User: What is the target, and where does the binder sit?

Target: MPIKDVFKEKWQYMTGSIYIPKELLEAKGDLLVHISDTPLMSYDAISHLLKRLNPKWIIHTGDLVDNIKLELSFSKIDLYRQHIAKLTRMLEMTNSEVYISLGNHDHYDSIMALNPPFHICKKADVLTIGTFAIAYAHYIELLKAYDADIYLFGHNKYHKTEVSTGGQLYLNGLEQITVMDITNKQYFFLRYPIGTDDSRLLRMRIGI

Starting binder: MLDAIRAILKAFAPLFRAALKQDDEDDDDLAYLTEDDLDKVERRVQQQRDDDPGFADRLLEAFRRELQEFREIVRSR

Advisor: The target is a calcineurin-like phosphoesterase domain-containing protein from Fusibacter, possibly just one domain of it. The three-helix minibinder covers a target helix bearing Phe7, Lys10, Trp11 and Met14, and reaches across to Met41, Ile194 and Asp198. Every structure and binding effect here is computed, and none is measured.

User: Would p.Phe16Tyr, in the binder's first helix, tighten or loosen the grip on the target?

Advisor: Tighten it, the predictions say. Phe16 lies against target Phe7, Lys10 and Trp11, whereas Tyr16 meets Lys4 and Phe7. Tyrosine keeps the ring and adds a hydroxyl, which may suit a partly exposed spot near lysine, though neighbouring contacts also rearrange. The edit enters the parent sequence, the best design so far, on which each trial builds.

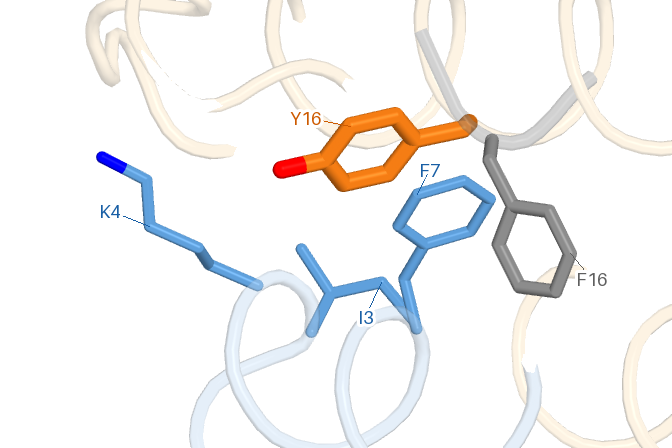
The p.Phe16Tyr edit beside target Ile3, Lys4 and Phe7, with the old side chain gray, the new one orange and target residues blue. These views use one predicted model apiece and draw its polar contacts as dashes; the description keeps to bonds found in a majority of the models.

User: What would you expect from p.Phe12Lys, in the same helix?

Advisor: Expect much weaker binding, so the parent sequence stays. Phe12 touches target Phe7, Lys10 and Met14, but with lysine the binder has no reliable modelled placement. A long, positive side chain may be unwelcome among hydrophobic groups and beside Lys10.

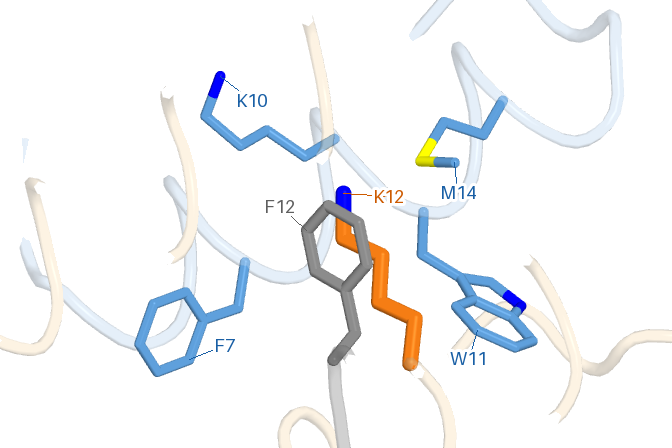
The p.Phe12Lys edit with target Phe7, Lys10, Trp11 and Met14.

User: Would p.Asp37Glu, in the second helix, strengthen the grip?

Advisor: No, predicted binding stays roughly where it is. Asp37 rests against target Thr15, while the longer Glu37 only grazes Trp11. Binder Arg44 gains a hydrogen bond to the Thr15 backbone, perhaps compensating. Asp37 stays.

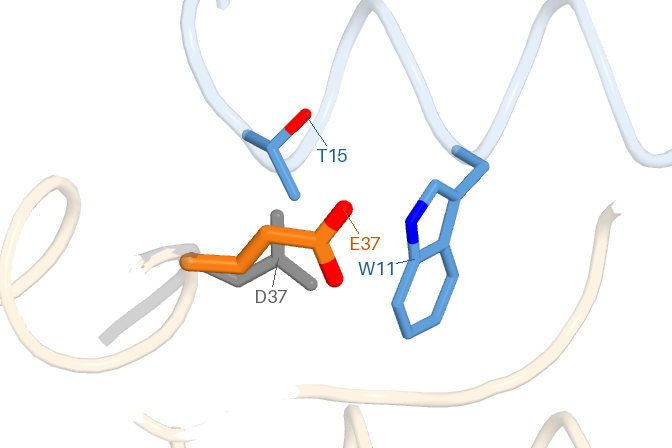
The p.Asp37Glu edit with target Trp11 and Thr15.

User: Does p.Ala19Phe, in the first helix, tighten or loosen the hold?

Advisor: It loosens the modelled hold and is dropped. Both residues touch target Ile3, so the ring finds no new partner, while binder Phe70 loses its own contact with Ile3. The added bulk may crowd this corner.

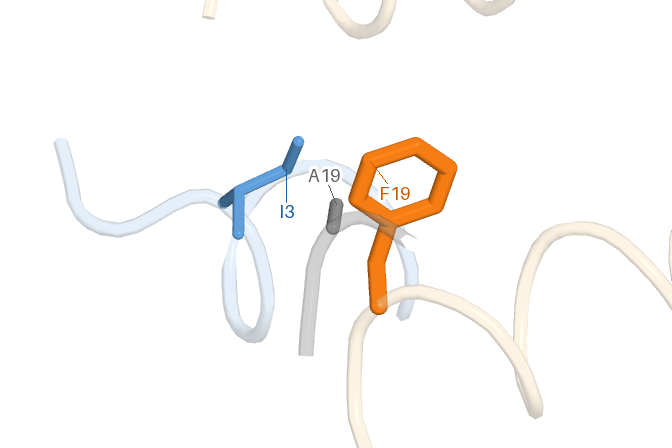
The p.Ala19Phe edit with target Ile3.

User: What should I expect from p.Arg58Asp, in the third helix?

Advisor: Expect roughly unchanged binding. Arg58 lies against target Asp198 and hydrogen-bonds to its backbone. Asp58 brings a like charge close to Asp198 but forms a salt bridge with target Arg205, so repulsion and attraction may cancel. Arg58 remains.

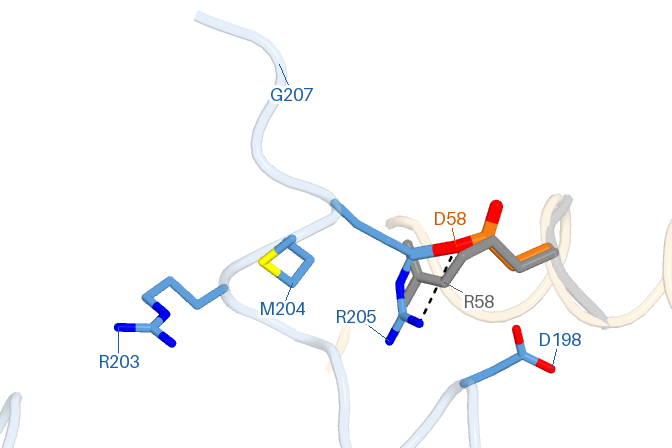
The p.Arg58Asp edit with target Asp198, Arg205 and nearby residues.

User: Would p.Tyr16Glu make the binder hold more strongly?

Advisor: No, it is predicted to weaken the grip, and Tyr16 stays. Glu16 still touches target Phe7 but loses Lys4, forming no salt bridge despite its opposite charge. This position seems to prefer a broad aromatic face.

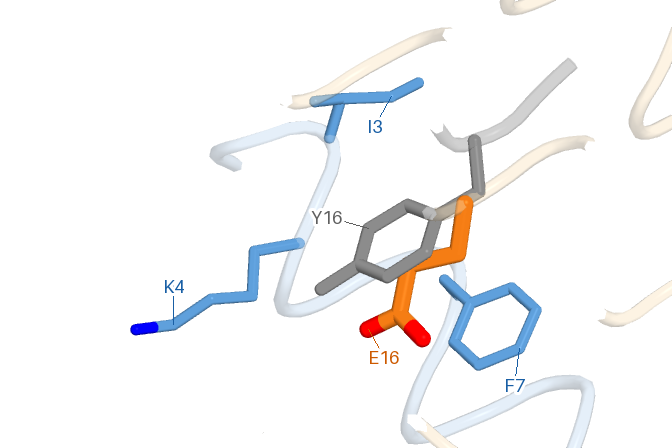
The p.Tyr16Glu edit with target Ile3, Lys4 and Phe7.

User: Would p.Leu33Ser, in the loop after the first helix, tighten or loosen binding?

Advisor: Loosen it, by prediction, so Leu33 is kept. Leucine only brushes target Trp11, and serine makes no lasting contact. Binder Phe12 and Tyr16 also lose target Phe7, suggesting that leucine helps position the first helix.

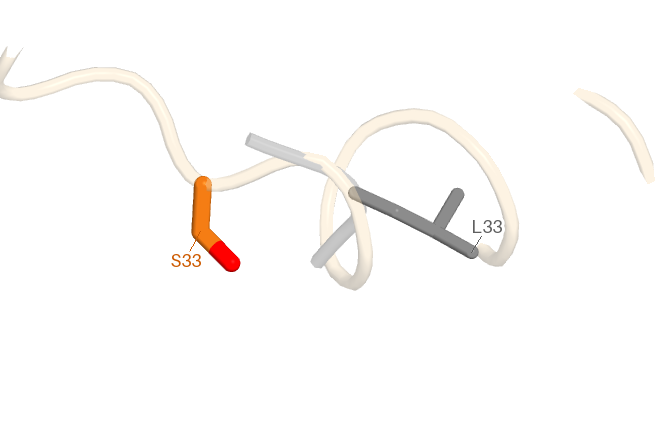
The p.Leu33Ser edit, with no target residue near enough to draw.

User: What would you expect with p.Glu69Gln, in the third helix?

Advisor: Expect about the same binding. Glu69 forms a salt bridge with target Lys10, and neutral Gln69 replaces it with a hydrogen bond. A polar partner appears sufficient here. The parent sequence keeps Glu69.

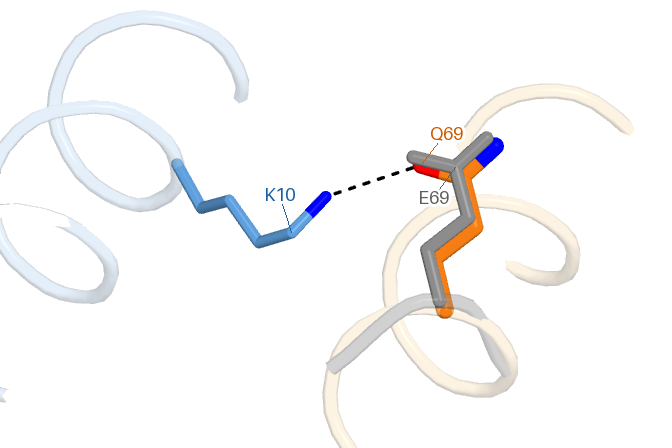
The p.Glu69Gln edit with target Lys10.

User: Would p.Ala31Val, in the loop, strengthen the grip?

Advisor: No, computed binding hardly moves, and Ala31 stays. Alanine touches target Phe7 and Trp11, while valine touches only Trp11. Either small nonpolar side chain seems acceptable beside that ring.

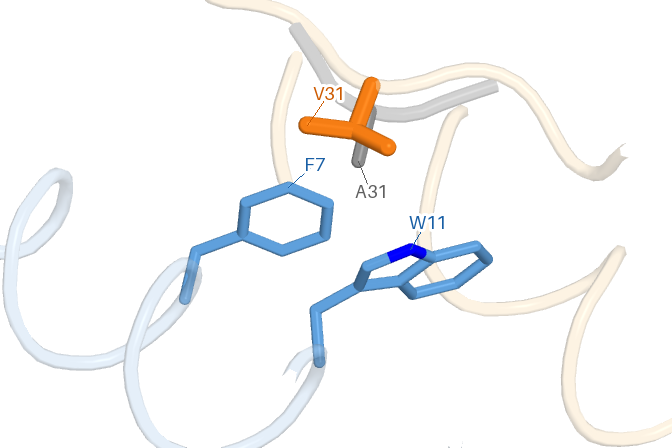
The p.Ala31Val edit with target Phe7 and Trp11.

User: Does p.Arg44Met, in the second helix, tighten or loosen the hold?

Advisor: Neither, according to the predictions. Arg44 hydrogen-bonds to the backbone of target Gly16 and leans on Met41. Methionine gives up the hydrogen bond, keeps Met41 and reaches Ile194, plausibly an even exchange of polar for hydrophobic contact. Arg44 is retained.

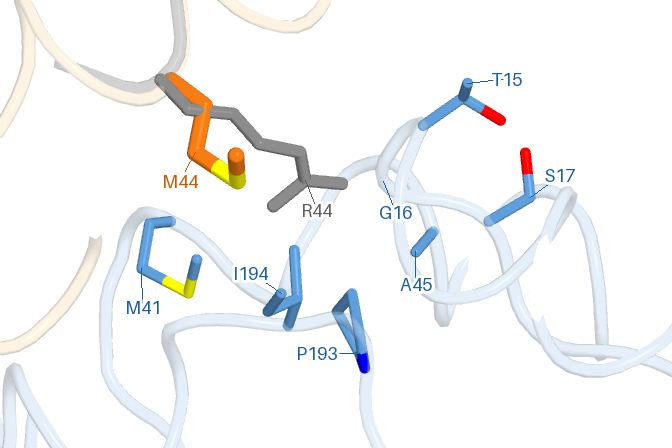
The p.Arg44Met edit with target Gly16, Met41, Ile194 and their neighbours.

User: What do you expect from p.Phe63Tyr, in the third helix?

Advisor: Expect weaker binding, so Phe63 stays. Both rings nestle against target Met14 and Ile194, and tyrosine even adds a hydrogen bond to the Met14 backbone. The contacts alone don't explain the loss, although burying a hydroxyl may cost more than that bond repays.

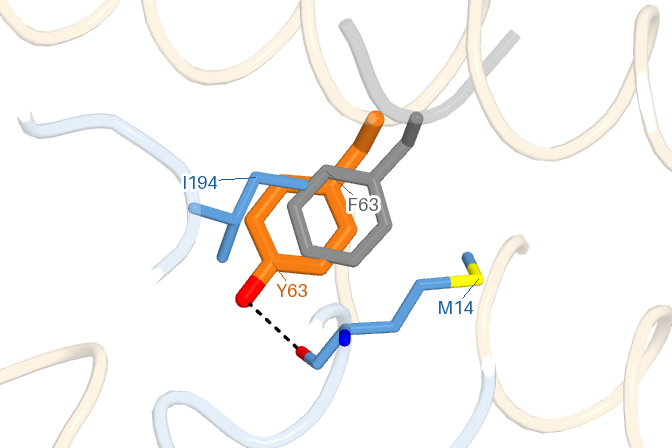
The p.Phe63Tyr edit with target Met14 and Ile194.

User: Would p.Phe70Lys, further along that helix, strengthen binding?

Advisor: No, it greatly weakens the predicted grip and is discarded. Phe70 covers target Ile3, Val6, Phe7 and Lys10. Lys70 holds none of them steadily, and the binder shifts on the target. A flexible, charged chain is probably a poor cover for this largely hydrophobic patch.

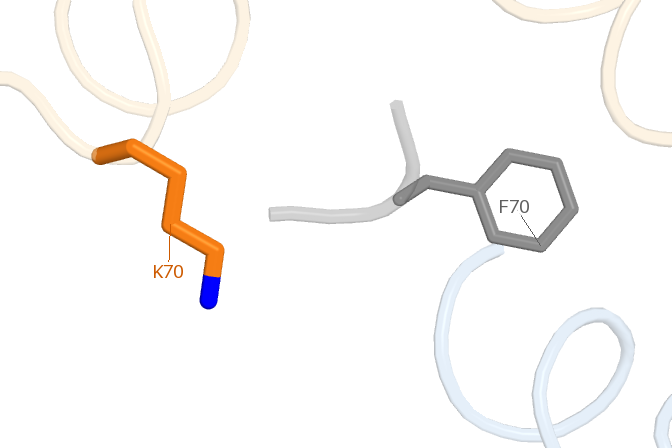
The p.Phe70Lys edit, with no target residue close enough to show.

User: Would p.Phe12Ser, in the first helix, tighten or loosen the grip?

Advisor: Tighten it greatly, in the predictions, and Ser12 joins Tyr16 in the parent sequence. Phe12 contacts target Phe7, Lys10 and Met14, whereas serine merely skims Trp11 and Met14. Binder Ala13 now reaches Trp11, and Tyr16 moves from Lys4 and Phe7 to Lys10 and Trp11. A small side chain may let the helix settle into a better fit, which long, charged lysine would not allow.

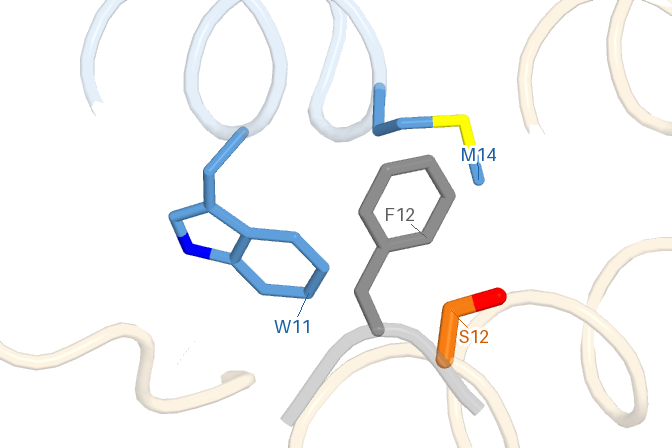
The p.Phe12Ser edit with target Trp11 and Met14.

User: What would you expect from p.Ala31Asp, in the loop?

Advisor: Expect far weaker binding, so Ala31 remains. Alanine sits against target Trp11, and aspartate loses that contact, although binder Leu30 picks up the ring. Since valine is tolerated in the earlier parent sequence, the likely trouble is a charge beside this hydrophobic surface.

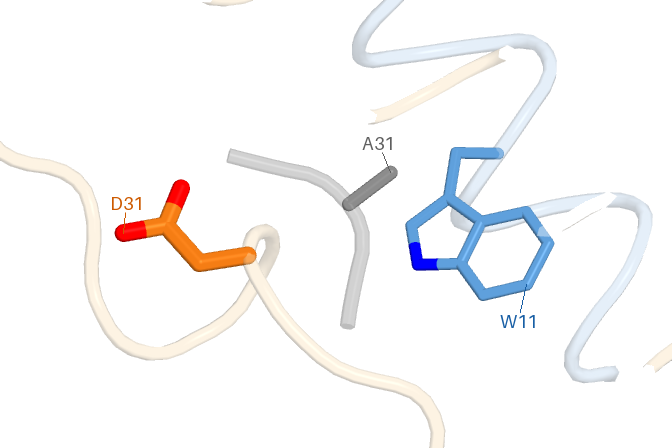
The p.Ala31Asp edit with target Trp11.

User: Would p.Asp26Thr, in the same loop, strengthen the hold?

Advisor: No, predicted binding is about level, and Asp26 stays. Aspartate has no consistent target partner, and threonine only just reaches target Lys4. The position probably lies too far out to matter much.

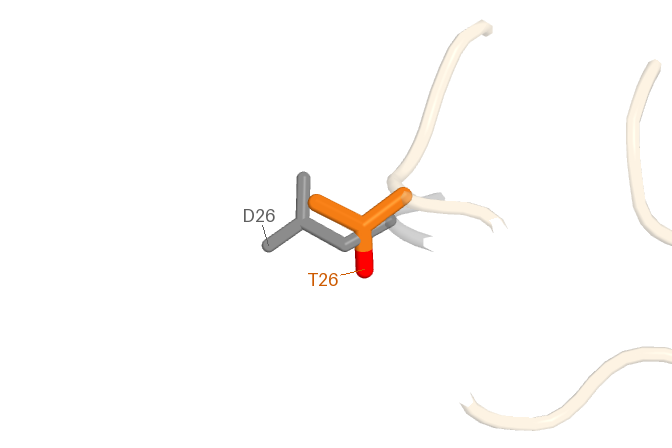
The p.Asp26Thr edit, with no target residue within drawing range.

User: Which design comes out best overall?

Advisor: The one carrying p.Phe12Ser and p.Phe16Tyr, which has a confidently modelled interface and is predicted to bind far better than the starting binder.

Final binder: MLDAIRAILKASAPLYRAALKQDDEDDDDLAYLTEDDLDKVERRVQQQRDDDPGFADRLLEAFRRELQEFREIVRSR

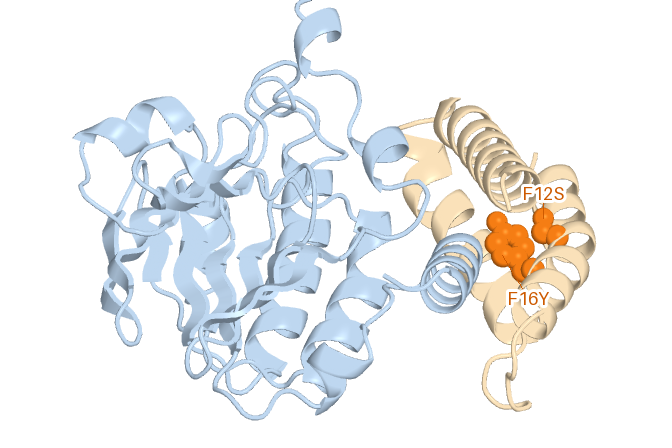
The final complex, with the target pale blue, the binder pale orange and the changed side chains as orange spheres.

User: What does this target want from a binder?

Advisor: The predictions favor nonpolar cover for target Phe7, Trp11, Met14 and Ile194. On the binder, that means phenylalanine at 70 against Phe7, phenylalanine at 63 against Met14 and Ile194, and tyrosine at 16, finally lying across Lys10, Trp11 and Met14. Small, neutral serine at 12 appears to make room for this arrangement. In the loop, a small nonpolar residue at 31 and leucine at 33 flank Trp11.

Polar contacts surround this core. Binder Glu66 pairs with target Lys10 and Arg191, though no trial tests it, while positions 37, 44, 58 and 69 each tolerate the replacement tried without gaining from it.

The predictions argue against lysine at 12 or 70, acidic residues at 16 or 31, a bulky ring at 19, serine at 33 and an added hydroxyl at 63.